Side-chain changes in a minibinder against CheW

The target is the chemotaxis protein CheW from Syntrophus.

Target sequence: MSEVLINFPCRLLVFAVENQNYALDISFVQRVVPIVEITPLPGLPSIVAGVVNIEGEVVPVIPLRRCCGIPERGVRLSDRLIILTLERRRIALCVDEVLEVRDCDKAQWIPAEEVLSRLKSVEGVFKDEEELLILQNPEGYLSRTDHDLLDSELLSNS

Starting binder sequence: MSEKVFEEVLEEIRELAIKNNGANQGNLIVGLVFGEIIIFVFEDLTLYVFVFDLKNKLKSYEYISDDKEARKALKKLKKKLKAQQ

Backbone model:
């Protein structure tokens, strides 16, 4: 038996794109900021829309729409950037709206590891009464190659 | 599965999930039907279907790579959703 008990309750940041709710473990979240002008740069991974400056650091922006295959649209002033601290770098996840922090317990977690191991950007599926949320794995947004390219392009210009 | 049927079934199941309080992310679609949690994964022209009970135990698993079987699965899902009403 390889199952490991997870510490609960999990604290999740809940956010939205196109009226669909998503979540991620709040432990990744440094903070949420209003959208700012995104600077496109050539040579960055296709999942990256550009960069922003967060407290003097150049941070790549990943639109959640691209991760989900939802049609892109122009940036709106109501959009939000979720600043996430990953193992190798900070990123800014661009979403339509940030909703709340929600506690979730073990009974709400669907243990679908065999299914979800095929999807690098998905950590789990949670249910709350009749609502289903897809828990993001932001470490899966960028491949090793994507990280290496960002290292090359951003460090040489820092 | 042909690319045409694959995309058609994916789009129809995504639409059904949205109308019925499901969730989706790219080729992953999750829904709740008659007290069961159904996870659909569309990958490599194949539809994977996982069914969990409300205690989150896996009840069944199948994969569908044939056009006719995919359309049958879609019809069965639509029938189940109508019966829920």
């Amino acid at each position: 038996m390889s199952e490991v008990l997870i510490n609960f309750p999990c604290r999740l940041l809940v956010f939205a794109v196109e009226n669909q709710n998503y979540a991620l473990d709040i432990s990744f979240v440094q903070r949420v900021v209003p959208i700012v002008e995104i600077t496109p740069l050539p040579g960055l991974p296709s999942i990256v829309a550009g960069v922003v400056n967060i407290e003097g650091e150049v941070v790549p922006v990943i639109p959640l729409r691209r991760c989900c295959g939802i049609p892109e649209r122009g940036v709106r002033l109501s959009d939000r950037l979720i600043i996430l601290t990953l193992e190798r770098r900070r990123i800014a996840l661009c979403v339509d709206e940030v909703l709340e922090v929600r506690d979730c317990d073990k009974a709400q977690w669907i243990p679908a590891e065999e299914v979800l191991s095929r999807l690098k950007s998905v950590e789990g599926v949670f249910k709350d009464e009749e609502e289903l949320l897809i828990l993001q794995n932001p470490e899966g947004y960028l491949s090793r190659t994507d990280h290496d390219l960002l290292d090359s392009e951003l460090l040489s210009n820092s | 599965m042909s690319e045409k049927v694959f995309e058609e079934v994916l789009e129809e199941i995504r639409e059904l999930a949205i109308k019925n309080n499901g969730a989706n992310q790219g080729n992953l679609i999750v829904g709740l039907v008659f007290g069961e949690i159904i996870i659909f994964v569309f990958e490599d022209l194949t539809l994977y279907v996982f069914v969990f009970d409300l205690k989150n135990k896996l009840k069944s698993y199948e994969y569908i790579s044939d056009d006719k079987e995919a359309r049958k699965a879609l019809k069965k899902l639509k029938k189940k959703l109508k019966a829920q009403q």

All structures and binding effects here are computed predictions, not experimental measurements.

How would I18L change the starting binder's engagement with the target? Predicted engagement is about the same. In the binder's first helix, isoleucine grazes target Q20, while leucine rests against it to no evident benefit. The starting design remains the reference, the best so far and the basis for the next mutant.

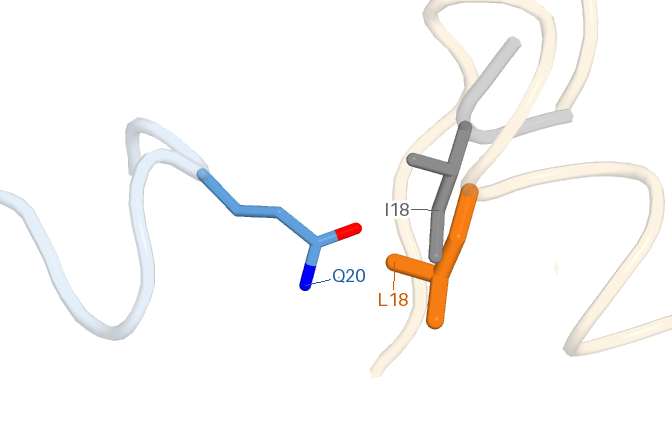
I18L beside target Q20, with the old side chain gray, the new one orange and the target residue blue. In every panel, a dashed line is a polar contact in that particular model; the discussion ignores those that don't recur across predictions.

Would N24I make the binder worse or better at binding? Better, by prediction. Asparagine in the first strand hydrogen-bonds to target Q20 and, through its backbone, to target Y22. Isoleucine bonds to both through its backbone, which suggests that a polar side chain is unnecessary and a strand-favoring one helps. This mutant becomes the reference.

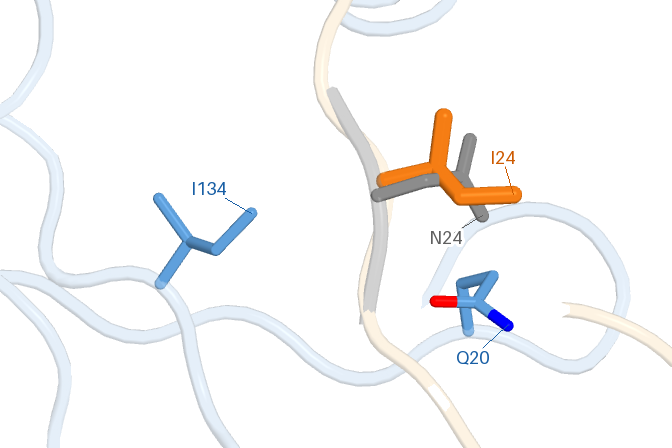
N24I with target Q20 and I134.

Is R14K+L32I predicted to bind more strongly? No, it appears comparable, and the reference stays. Neither residue at binder position 14 keeps a steady contact. At 32, isoleucine retains leucine's contact with target L132 but loses K127 and E130.

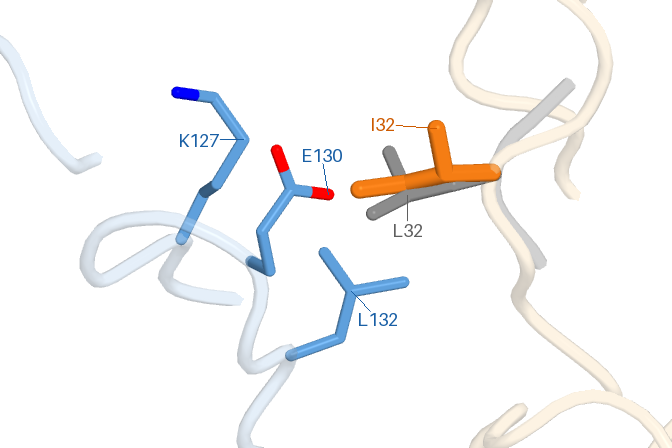
L32I with target K127, E130 and L132.

What would F50T do to engagement? It is predicted to strengthen it. Both phenylalanine and threonine in the fourth strand lie against target V115, while binder L28, F52 and N56 gain contacts with target L116, P111 and W109, respectively. A smaller side chain may let its neighbors settle closer. This mutant is the new reference.

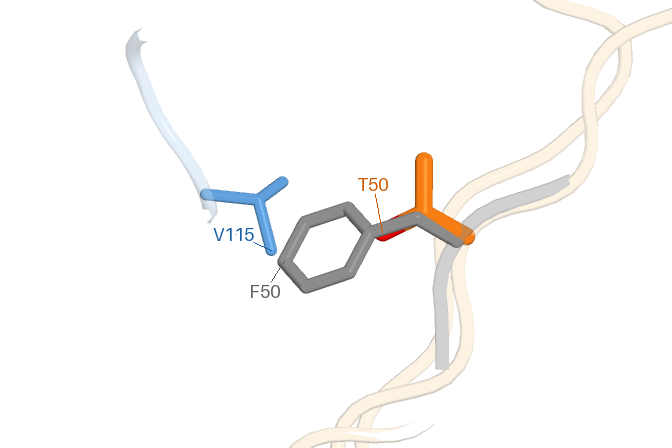
F50T with target V115.

Hypothetically, would L32M make binding worse or better? Neither, in the model. Leucine touches target E130, whereas the flexible methionine lies against target K127 and L132. The exchange seems even, and the reference is unchanged.

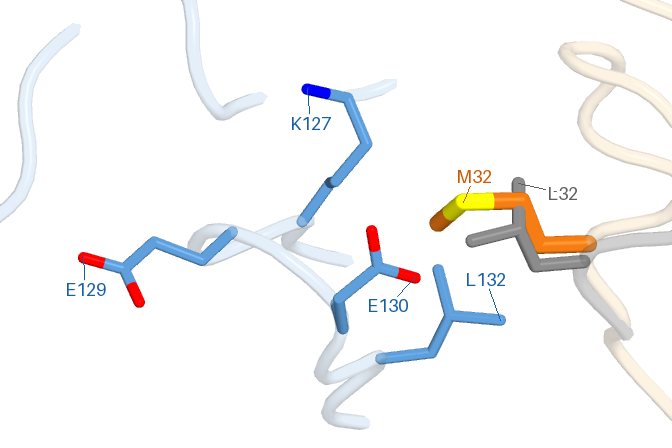
L32M with target K127, E129, E130 and L132.

Is I24S+L28S expected to bind more strongly? No, predicted binding is far weaker, so the reference stands. Binder S24 hydrogen-bonds to target Q20 but loses the backbone bond to Y22. Binder L28 nestles among target L116, L119, V122 and I134, of which serine reaches only L119, and binder V30 also loses its packing. Emptying this hydrophobic patch is a likely cause, though the two changes are not separated.

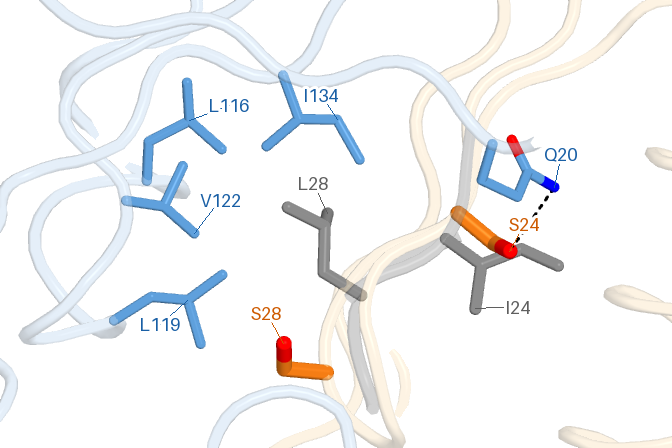
I24S+L28S with target Q20, L116, L119, V122 and I134.

How would G22L affect engagement? Computed engagement hardly moves, and the change is dropped. This binder loop position only brushes target Q20 as either glycine or leucine, so the added side chain apparently finds little to hold.

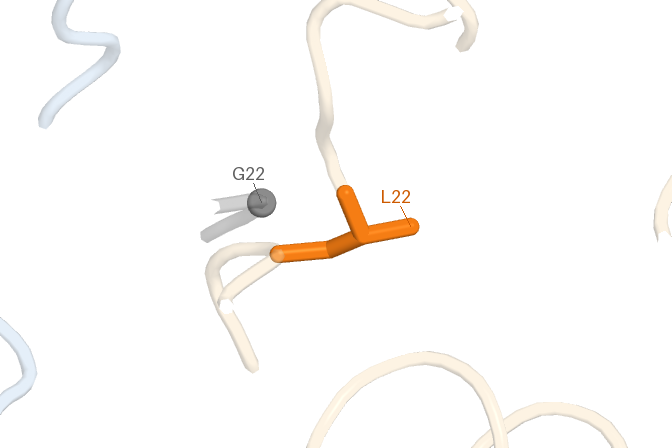
G22L, with no target residue near enough to draw.

Would L32E+F52L make for a worse binder or a better one? Worse, the model predicts, and the reference holds. Binder E32 trades packing against target E130 for a salt bridge with K127. Binder F52 covers target I110, P111 and A112, whereas leucine merely skims the first two. Losing the broad ring may cost more than the charge pair returns, but either change could be responsible.

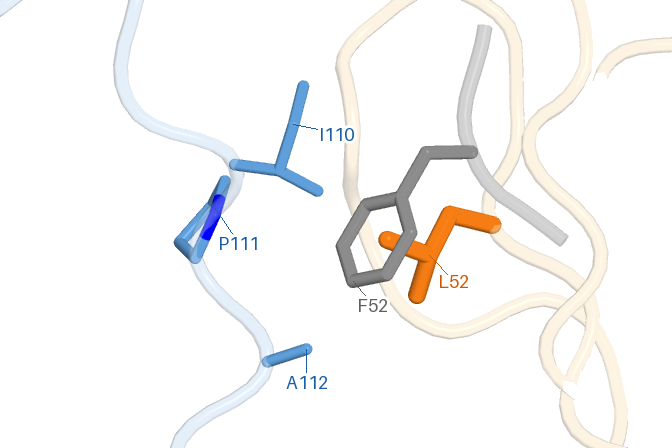
F52L with target I110, P111 and A112.

Is E43D+V51E predicted to bind more tightly? No, it looks similar, and neither change is kept. The shorter aspartate at binder position 43 preserves the salt bridge to target R118, though not the packing against it. Binder position 51 has no lasting target contact before or after.

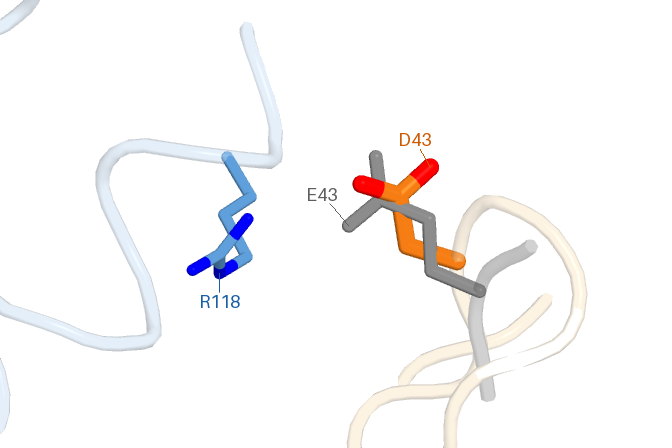
E43D with target R118.

How would G22D alter engagement? It weakens predicted engagement, leaving the reference in place. Where glycine grazes target Q20, aspartate gains a backbone hydrogen bond, but binder A23, L32 and T50 lose contacts as others form. The contacts give no clear explanation, and since leucine is tolerated here, losing glycine is unlikely to be the whole cause.

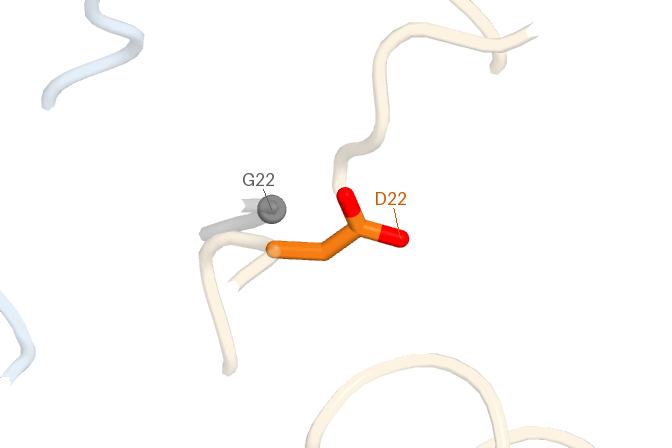
G22D, with no target residue close enough to show.

Would L32M+T50A+Y63E worsen or improve binding? It improves modelled binding and becomes the reference. Binder M32 again swaps target E130 for K127 and L132, alanine at 50 eases away from target V115, and glutamate at 63 just reaches target R118, where tyrosine has no steady contact. Binder V41 also meets target V115, and binder Y48 hydrogen-bonds to target R118. Because L32M alone is neutral, reduced bulk at 50 or negative charge near the arginine may matter, but neither is isolated.

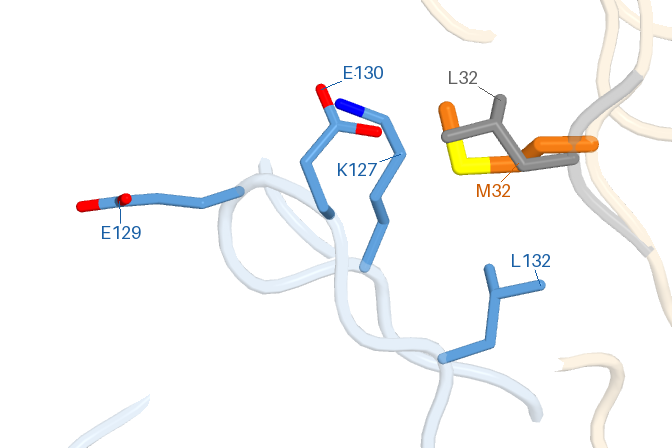
L32M with target K127, E129, E130 and L132.

Is N56F predicted to bind more strongly? No, it appears comparable, so the reference keeps asparagine. That loop residue touches target I110 and hydrogen-bonds to the backbone of target A107 and W109. Phenylalanine instead spreads across target Q108 through P111 and K127, and the wider packing plausibly offsets the lost bonds.

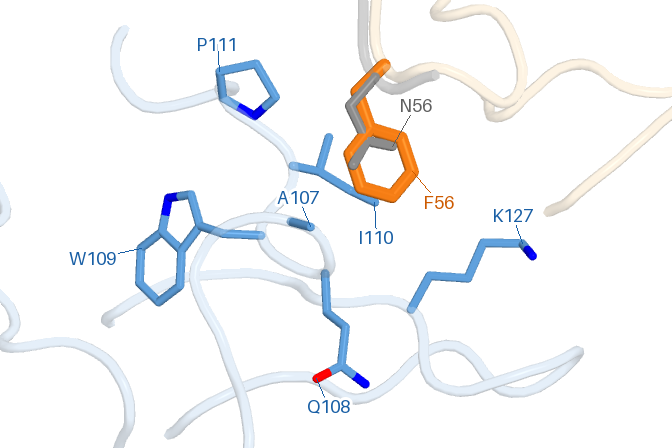
N56F with target A107 through P111 and K127.

How would I37V+V41L change engagement? It strengthens computed engagement, and both changes enter the reference. In the binder's third strand, valine at 37 keeps isoleucine's contacts with target I110 and K127. Leucine at 41 retains target V115 and L119 and adds R118, while binder I39 gains target V115. Leucine's longer reach may fill this surface better, although the gain belongs to the pair.

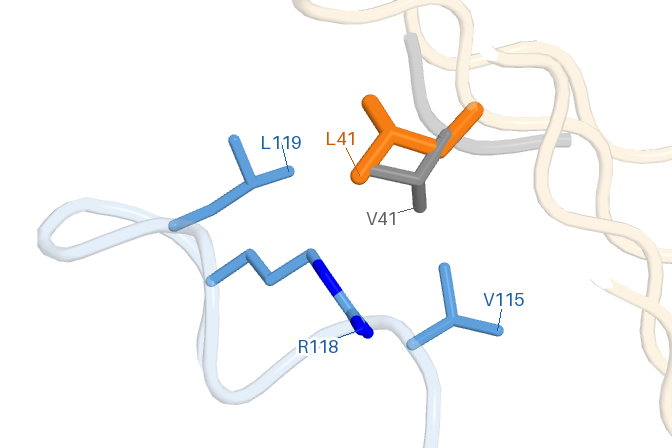
V41L with target V115, R118 and L119.

Hypothetically, would L41Q+Y61V bind worse or better? Far worse, by prediction, and the reference stays. Glutamine at 41 gives up leucine's packing and only grazes target L116 and R118. Valine at 61 loses tyrosine's contacts with target E114 and V115, and the salt bridge to target R118 passes from binder E63 to E43. Both changes remove cover from target V115, which may explain the drop.

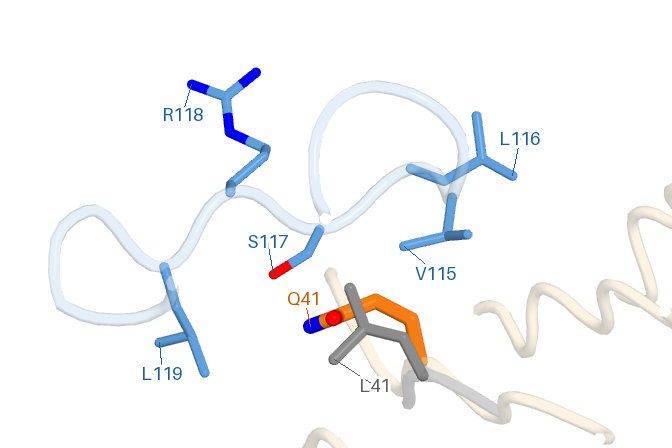
L41Q with target V115 through L119.

Is L54K+Y61V expected to bind more strongly? No, predicted binding is about equal, and neither change is adopted. Binder position 54 only brushes target K127 either way, while valine at 61 keeps target E114 but loses V115. Tolerance of Y61V here points to L41Q, alone or in combination, as the likely source of the preceding loss.

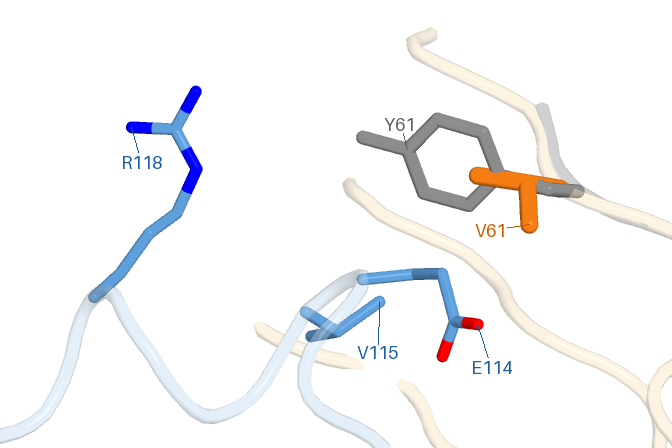
Y61V with target E114, V115 and R118.

What would G31I+L58E+Y61V do to engagement? It leaves modelled engagement much the same, and the reference stands. Binder position 31 grazes target L132 as glycine or isoleucine, glutamate at 58 loses leucine's contact with target E114, and valine at 61 again keeps only E114. These contacts appear peripheral.

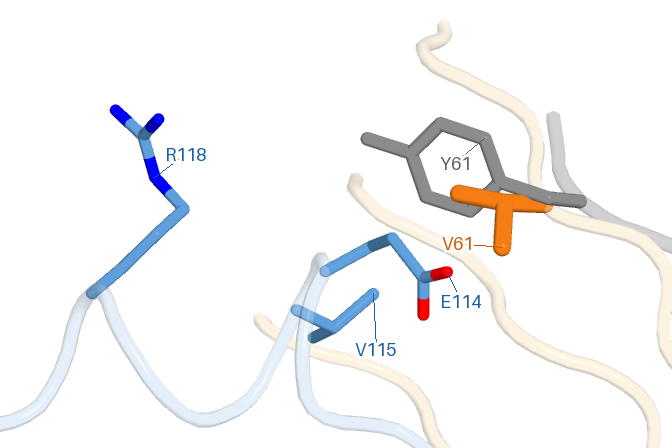
Y61V beside target E114, V115 and R118.

The best design overall is the reference produced by I37V+V41L. It differs from the start by N24I+L32M+I37V+V41L+F50A+Y63E and is predicted to bind far better, with a confidently modelled interface.

Final binder sequence: MSEKVFEEVLEEIRELAIKNNGAIQGNLIVGMVFGEVIIFLFEDLTLYVAVFDLKNKLKSYEEISDDKEARKALKKLKKKLKAQQ

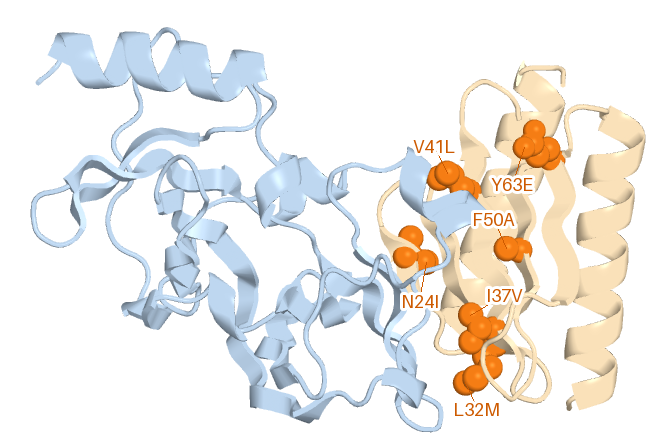
The whole final complex, with the target pale blue, the binder pale orange and side chains that differ from the start as orange spheres.

The predictions favor a binder whose strands present hydrophobic side chains to CheW. Leucine at binder position 28 suits target L116, L119, V122 and I134, leucine at 41 suits target V115, R118 and L119, and phenylalanine at 52 suits target I110 and A112, though each preference is inferred from paired changes. Isoleucine is favored over asparagine at 24, where the backbone supplies the hydrogen bonds, and a small residue over phenylalanine at 50.

Around this core, the modelled interface places an acidic binder residue near target R118 and accepts leucine, isoleucine or methionine at binder position 32 and asparagine or phenylalanine at 56. The predictions argue against aspartate at 22 and, less directly, against polar residues at 28 and 41 or removing the ring at 52.